# Designing a minibinder against a DUF4360 domain-containing protein

The binder covers a patch of strands and adjoining loops on a DUF4360 domain-containing protein from Pseudomonadota. This surface mixes small and nonpolar side chains with several aspartates, and a helical minibinder of 66 residues lies across it. All structures and binding effects described here are computed rather than measured.

Target sequence: MKTLSTIIAAATLALVANTAAAAPSNNSVYFQDPAIAGSGCPGGTTDYAITPDGQTLTILFDSYVADPGNLSCNIAIPVHVPNGFQVSLMTADYRGFVQGRAELRRSYFFAGSTGPSLVTPMSSASGKDYTQRDNLLTMSESFARCGQDVNLRINSRIRTRTNSSSISVDSLDLNNGMIFHLKYKRCNS

Starting binder sequence: RRPRLSLEAFRAIVDDLQRLVDEGVWIDRAVIRRVLARYVRNPEVLRRAVDLHYRIFGGFGADRRR

Computed backbone of the complex, before any changes:
Amino acid sequence: MKTLSTIIAAATLALVANTAAAAPSNNSVYFQDPAIAGSGCPGGTTDYAITPDGQTLTILFDSYVADPGNLSCNIAIPVHVPNGFQVSLMTADYRGFVQGRAELRRSYFFAGSTGPSLVTPMSSASGKDYTQRDNLLTMSESFARCGQDVNLRINSRIRTRTNSSSISVDSLDLNNGMIFHLKYKRCNS
Amino acid sequence: RRPRLSLEAFRAIVDDLQRLVDEGVWIDRAVIRRVLARYVRNPEVLRRAVDLHYRIFGGFGADRRR
């Protein structure tokens, strides 16, 4: 326990706490702990971090490597959405390495609604690091239901096109964009 | 194929950086590099790990130094 050895009076300690770490409030949209599973991300081969404000989720993959191969990784992310909010923009950045000819596939689902389904072929004779950014428009209907988190699901797959090719996904960053209020109904208690 | 940041190192670094944020330390690349040096020796892994953790923690904390 840190002693208050400073000259600061005890009555002012509350003001110092206001400058502490940023944390998501119940009145903001924020990411929560993901569930991660697939042949490219078996148990014990991933970890993740959420920023202190809850606005970015980063997943680190230890084993999502096709060298060669065809692997999948499915991710389910609870998103807290307060009444009257809508998540209007989200980006997903896939980062990894590619050599030869390969592809990254991904499909997005938010709150039960089907989002984009994308295929990005990649090639590099000598090998290169890549970043693939997806810009997502996400609409949430959760304002009609109190206290419910909504689920973002990502189904991904990597595949090599030749036996001499390789592709990995080393990380995925999900960033929450602008947030604005929508009209809502209050809960019946 | 290429060397990677281990999951164990990733978690330890995240925990250290979160503690610094909780203590009000401003997180910039220099702070991140100092923390990472305790866990990572390979220069290419270090460069990528600094970028990774800056995306998570950059700009958080109460800044006492500029």

Each design is compared with the working design, the best so far, which is initially the starting binder. Residues belong to the binder unless marked as the target's.

## Design 1: L7->K and F57->L

The prediction for L7->K with F57->L is that binding drops sharply. L7, in helix 1, rests against target T45, T46, L60 and D62, while F57, in helix 3, meets target P52. The variant has no reliable bound position. Burying a charge at 7 or shrinking the side chain at 57 could be responsible.

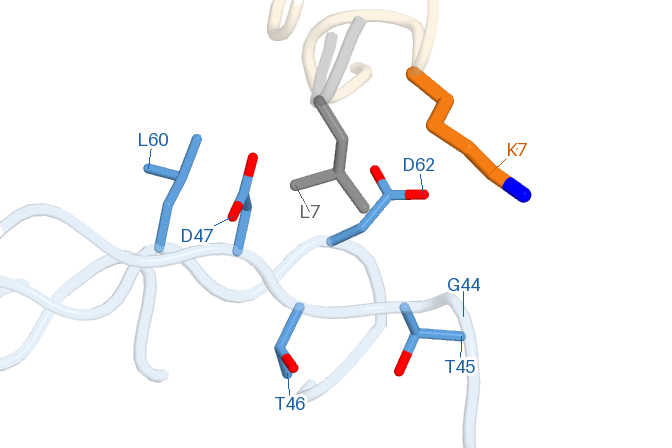
L7->K is overlaid on the earlier pose near target T45, T46, L60 and D62, with the old side chain gray, the new one orange and target residues blue. Each close-up shows one of several predicted models, with close polar atoms joined by dashes; the discussion ignores those that don't recur across predictions.

## Design 2: R2->N and I56->N

Modelling R2->N with I56->N gives severely impaired binding. R2, in the N-terminal loop, lies on target F97 and forms salt bridges with target D129 and D170. I56, in helix 3, contacts target A49, T51 and T58. The asparagines remove a charge and a nonpolar surface together, and no dependable complex emerges to show which matters.

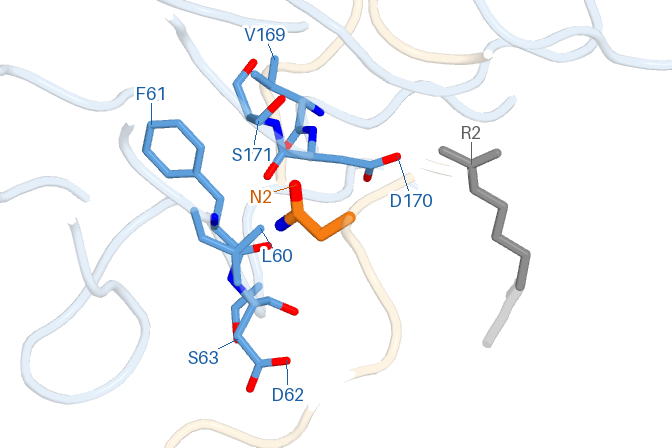
R2->N is overlaid on the earlier pose near target D62, S63 and D170.

## Design 3: R1->Y and R55->Y

For the R1->Y, R55->Y variant, predicted binding deteriorates greatly. R1 pairs with target D67. R55, in helix 3, pairs with target D173 but also presses against the like-charged target R95. Tyrosine can keep neither salt bridge, which may explain why the binder's placement becomes uncertain.

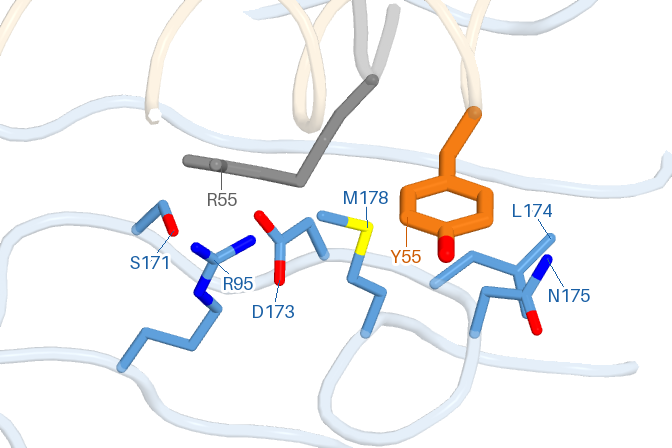
R55->Y is shown with target R95, S171 and D173.

## Design 4: R11->Q and L52->F

R11->Q with L52->F is expected to weaken binding greatly. R11, in helix 1, forms a salt bridge with target D47 and a hydrogen bond to the backbone of target Y48. L52, in helix 3, only grazes target T58, L60 and S171. No clear pose results, perhaps because glutamine lacks the charge or phenylalanine crowds the strands.

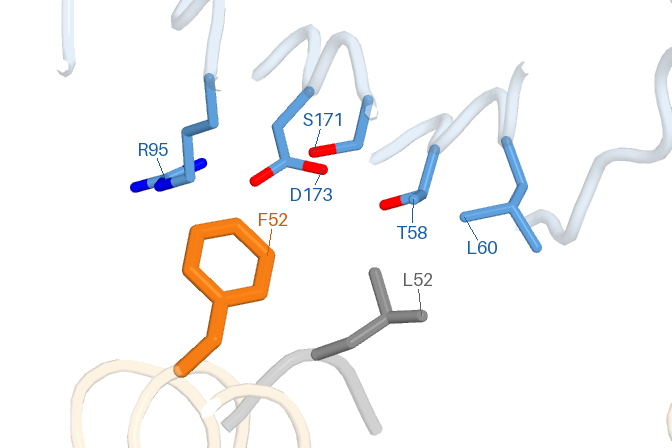
L52->F is overlaid on the earlier pose near target T58, L60 and S171.

## Design 5: L5->I, R11->Y and V21->A

The computed verdict on L5->I, R11->Y and V21->A is that binding falls steeply. L5 and V21 make only glancing contact with target L60 and P52, respectively. Loss of the R11 salt bridge is therefore the leading suspect, although the variant cannot be placed well enough to check.

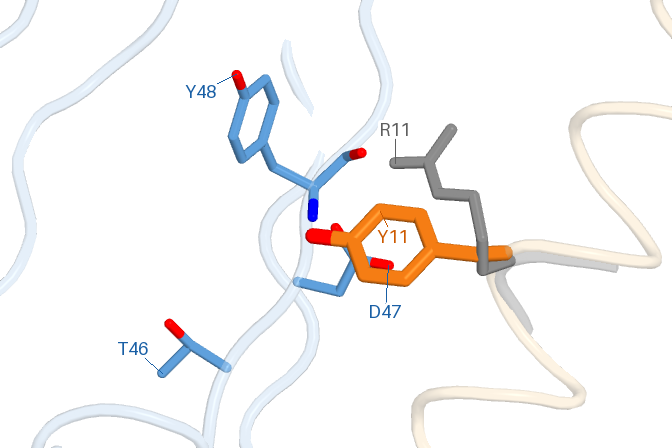
R11->Y is overlaid on the earlier pose near target T46, D47 and Y48.

## Design 6: L52->S and F57->Y

The model reports badly impaired binding for L52->S with F57->Y. Serine removes most of a lightly contacting side chain, and tyrosine adds a hydroxyl to the ring that meets target P52. These modest contacts do not readily explain why a credible pose is lost. The starting binder remains the working design.

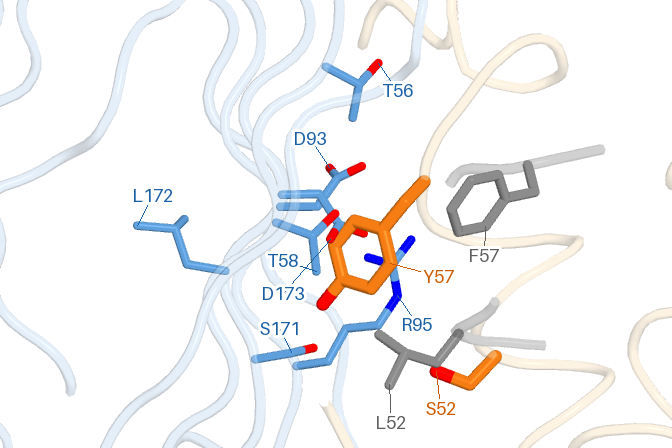
F57->Y and L52->S are overlaid on the earlier pose near target T56, T58, R95 and D173.

## Design 7: V14->S, I56->N and F57->W

With V14->S, I56->N and F57->W, predicted binding improves greatly. N56 trades the nonpolar contacts of isoleucine for contact with target T56 and hydrogen bonds to target T58 and D173. The larger W57 ring covers target T51 as well as P52. In helix 1, S14 largely withdraws from target A49, while F10 gains contact with target A49 and T58. L5 settles onto target L60, and R55 loses its salt bridge to target D173 and its packing against target R95.

An amide plausibly suits the hydroxyl and carboxylate near position 56, though the three changes share the credit. Because I56->N also appears in design 2, suspicion there shifts toward R2->N. All three changes enter the working design.

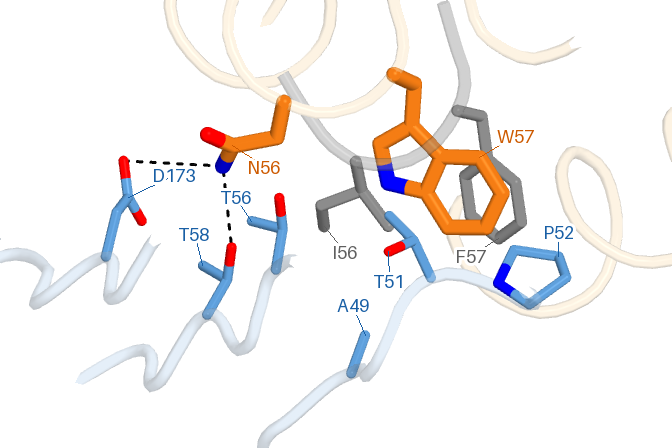
I56->N and F57->W are shown with target T51, P52, T56, T58 and D173.

## Design 8: R1->E and F10->M

R1->E with F10->M is predicted to weaken binding severely, leaving no trustworthy pose. R1 now lies against target V65, and F10 spans target D47, Y48, A49, T58 and L60. Glutamate brings negative charge toward an acidic surface, while flexible methionine may cover the strands less well than a flat ring.

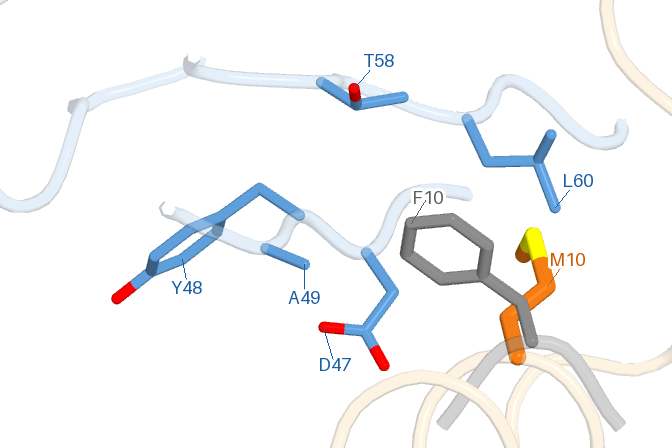
F10->M is overlaid on the earlier pose near target D47, Y48, A49, T58 and L60.

## Design 9: R4->H, R55->S and R64->K

For R4->H, R55->S and R64->K, the prediction is that binding goes up. H4 rests against target D62, giving up arginine's bond to that residue's backbone and its salt bridge with target D170. R1 takes over both. R55 has been paired with target D93 but close to target R95 and R133, so the small, neutral serine may relieve repulsion.

N56 now packs against target D173 instead of hydrogen bonding to it, and position 64 makes no lasting contact before or after. All three changes are carried forward.

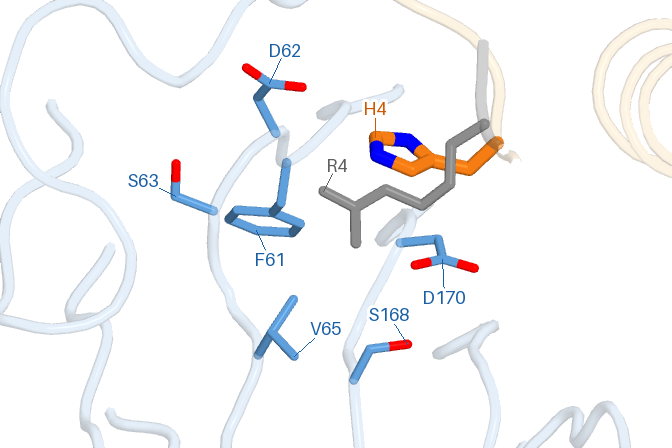
R4->H is shown with target D62, V65 and D170.

## Design 10: R1->M, R2->M and S6->K

Modelling R1->M, R2->M and S6->K gives greatly impaired binding, with no settled pose. Methionines cannot keep the salt bridges from R1 to target D170 and from R2 to target D129. Lysine at 6, where serine only brushes target L60, apparently offers no substitute.

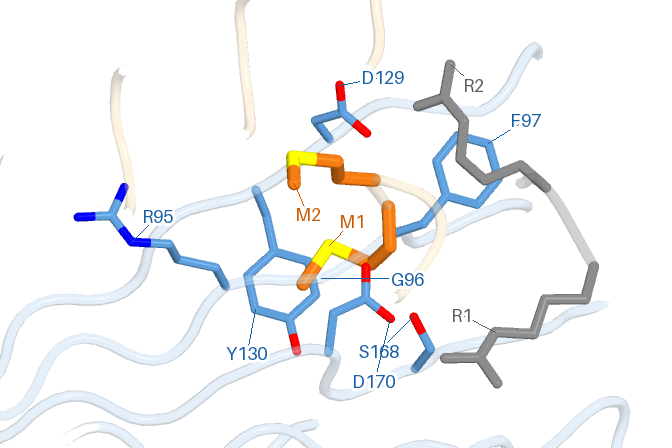
R1->M and R2->M are overlaid on the earlier pose near target F97, D129 and D170.

## Design 11: R2->Q and L52->I

For the R2->Q, L52->I variant, binding probably deteriorates sharply, as the modelled complex becomes unreliable. Glutamine cannot supply the charge that R2 offers target D129. L52 now sits against target T58 and S171, and isoleucine's branching near the backbone may fit this helical position poorly.

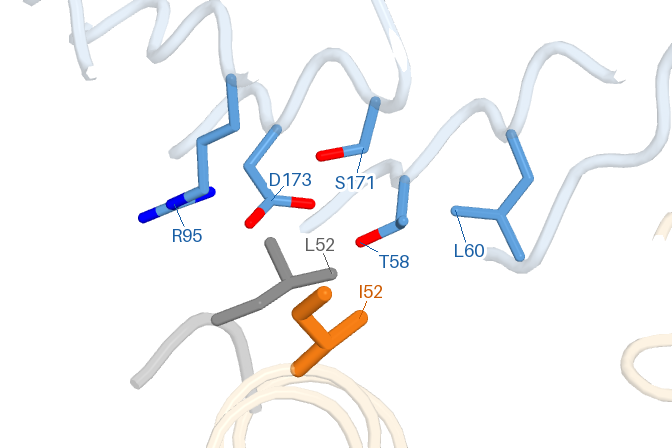
L52->I is shown with target T58, L60 and S171.

## Design 12: I32->V, R41->S and N56->I

I32->V, R41->S and N56->I are expected to weaken binding greatly. Neither position 32, in helix 2, nor loop position 41 holds a steady target contact in either design. Isoleucine at 56 touches target T58 but loses the hydrogen bond to it, along with contacts to target T56 and D173. W57 also slips off target T51. This supports a polar side chain at 56, although the other changes could affect the fold.

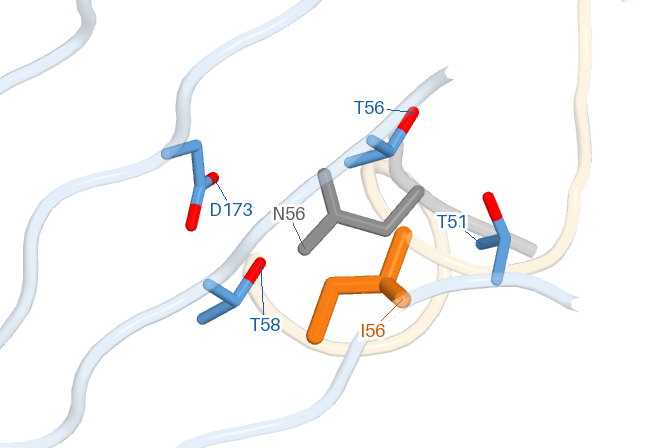
N56->I is shown with target T56, T58 and D173.

## Design 13: Q18->Y and H53->F

The computed verdict on Q18->Y with H53->F is that binding rises. Q18, in helix 1, scarcely reaches target A21 and P52. Tyrosine lies against target I50 and P52 and hydrogen bonds to the backbone of target I50, using both its ring and its polar character.

Position 53 has no steady target contact either way, but nearby S55 gains a hydrogen bond to target R95, and N56 regains one to target D173. Y18 is the more direct explanation, though it is not tested alone. Both changes join the working design.

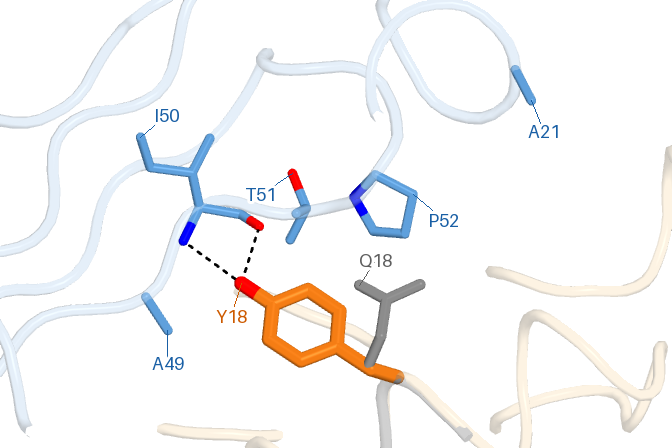
Q18->Y is shown with target I50, T51 and P52.

## Design 14: Y18->M, L52->Q and F60->R

The model reports essentially unaltered binding for Y18->M, L52->Q and F60->R. M18 loses the backbone bond and only skims target I50, and S55 loses its bond to target R95. Q52 gives up packing on target T58 and S171 but hydrogen bonds to target S171 and D173. In the C-terminal loop, R60 keeps contact with target T51 and D53, leaves target P52 and adds a salt bridge to target D53. Gains and losses may cancel, and the working design stays as it is.

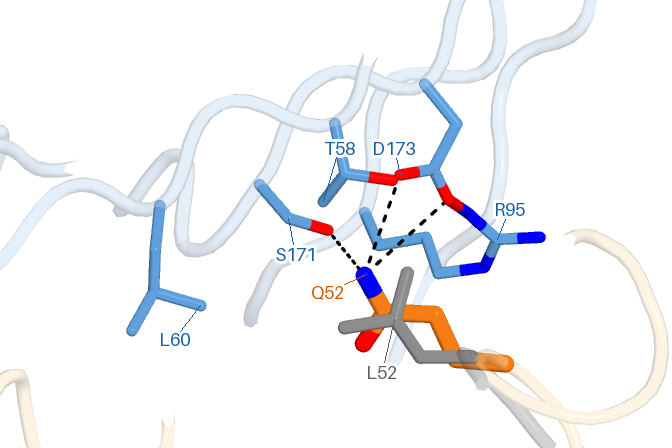
L52->Q is shown with target T58, R95, S171 and D173.

## Design 15: R2->L, R11->I and Y18->D

With R2->L, R11->I and Y18->D, predicted binding deteriorates severely, and no convincing pose remains. The changes remove the charges that pair with target D47, D129 and D170, along with the ring on target I50 and P52. Leucine also cannot keep the bond that R2 now makes to the backbone of target G96.

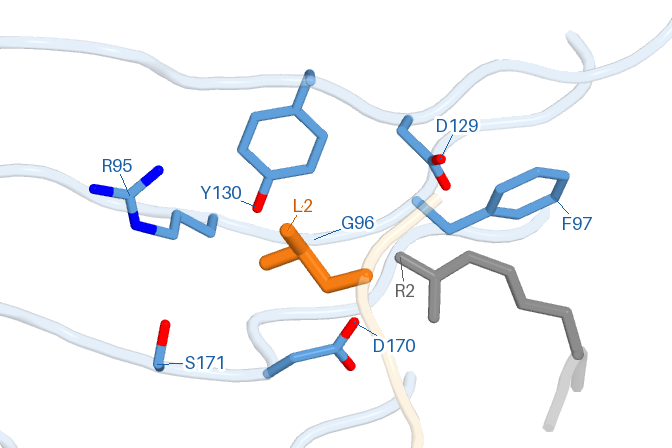
R2->L is overlaid on the earlier pose near target G96, F97, D129 and D170.

## Design 16: R2->N, L5->Q and L52->Q

R2->N, L5->Q and L52->Q are predicted to weaken binding greatly, leaving the binder's position in doubt. Since Q52 is tolerated in design 14, the likelier causes are loss of the R2 salt bridges or a polar glutamine where L5 meets target L60.

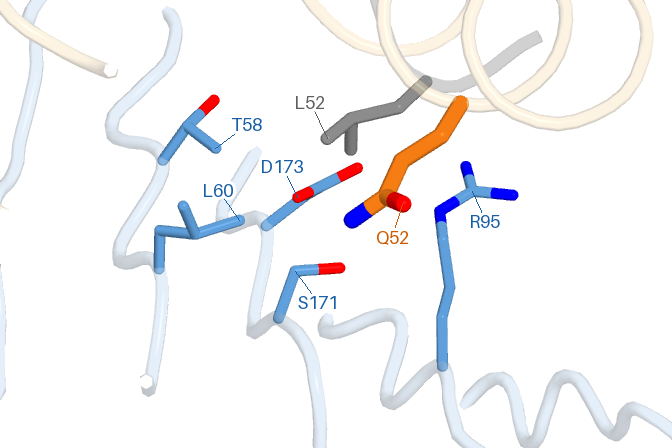
L52->Q is overlaid on the earlier pose near target T58, R95, S171 and D173.

## Design 17: F10->V, R11->E and R48->I

The prediction for F10->V, R11->E and R48->I is that binding drops steeply, with no reliable complex. Valine is probably too small to span the strands as F10 does, glutamate would face the like-charged target D47, and isoleucine removes the salt bridge from R48, in helix 3, to target D129.

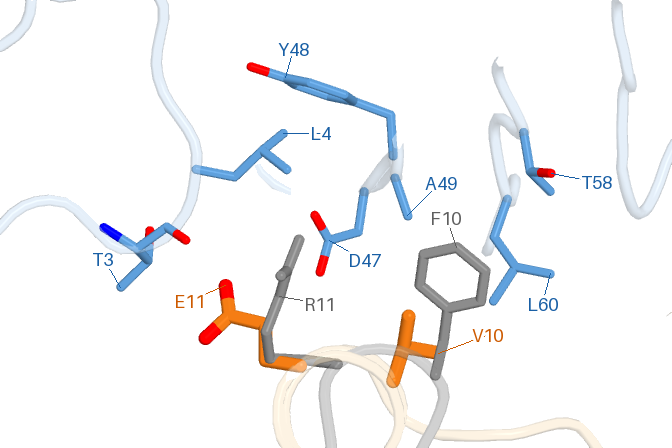
F10->V and R11->E are overlaid on the earlier pose near target D47, Y48, A49 and L60.

## What this target wants from a binder

Design 13 is the best overall, with a confidently modelled interface and far better predicted binding than the start. It carries R4->H, V14->S, Q18->Y, H53->F, R55->S, I56->N, F57->W and R64->K.

Final binder sequence: RRPHLSLEAFRAISDDLYRLVDEGVWIDRAVIRRVLARYVRNPEVLRRAVDLFYSNWGGFGADKRR

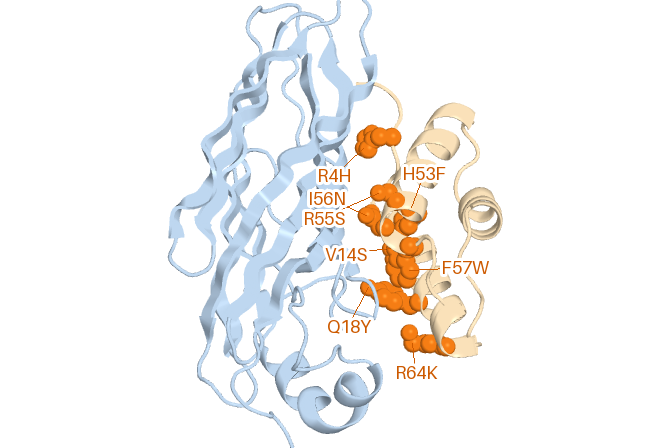
The final complex shows the target in pale blue, the binder in pale orange and side chains that differ from the start as orange spheres.

The predictions favor arginines facing the target's aspartates: R1 and R2 at target D170, R2, R47 and R48 at target D129, and R11 at target D47. They also favor nonpolar L5, L7 and F10 around target L60, and aromatic Y18, W57 and F60 around target P52, although 18 and 60 appear replaceable when other contacts compensate. Along helix 3, they favor a small, neutral serine at 55 beside target R95 and an asparagine at 56 that bonds to target T58 and D173. Position 52 accepts leucine or, in one combination, glutamine.

The changes to avoid, on these predictions, are removing the positive charge at 1, 2 or 11, placing a charge at 7, replacing the ring at 10 and returning 56 to isoleucine. Every design combines changes, so these preferences are inferences from patterns rather than isolated effects.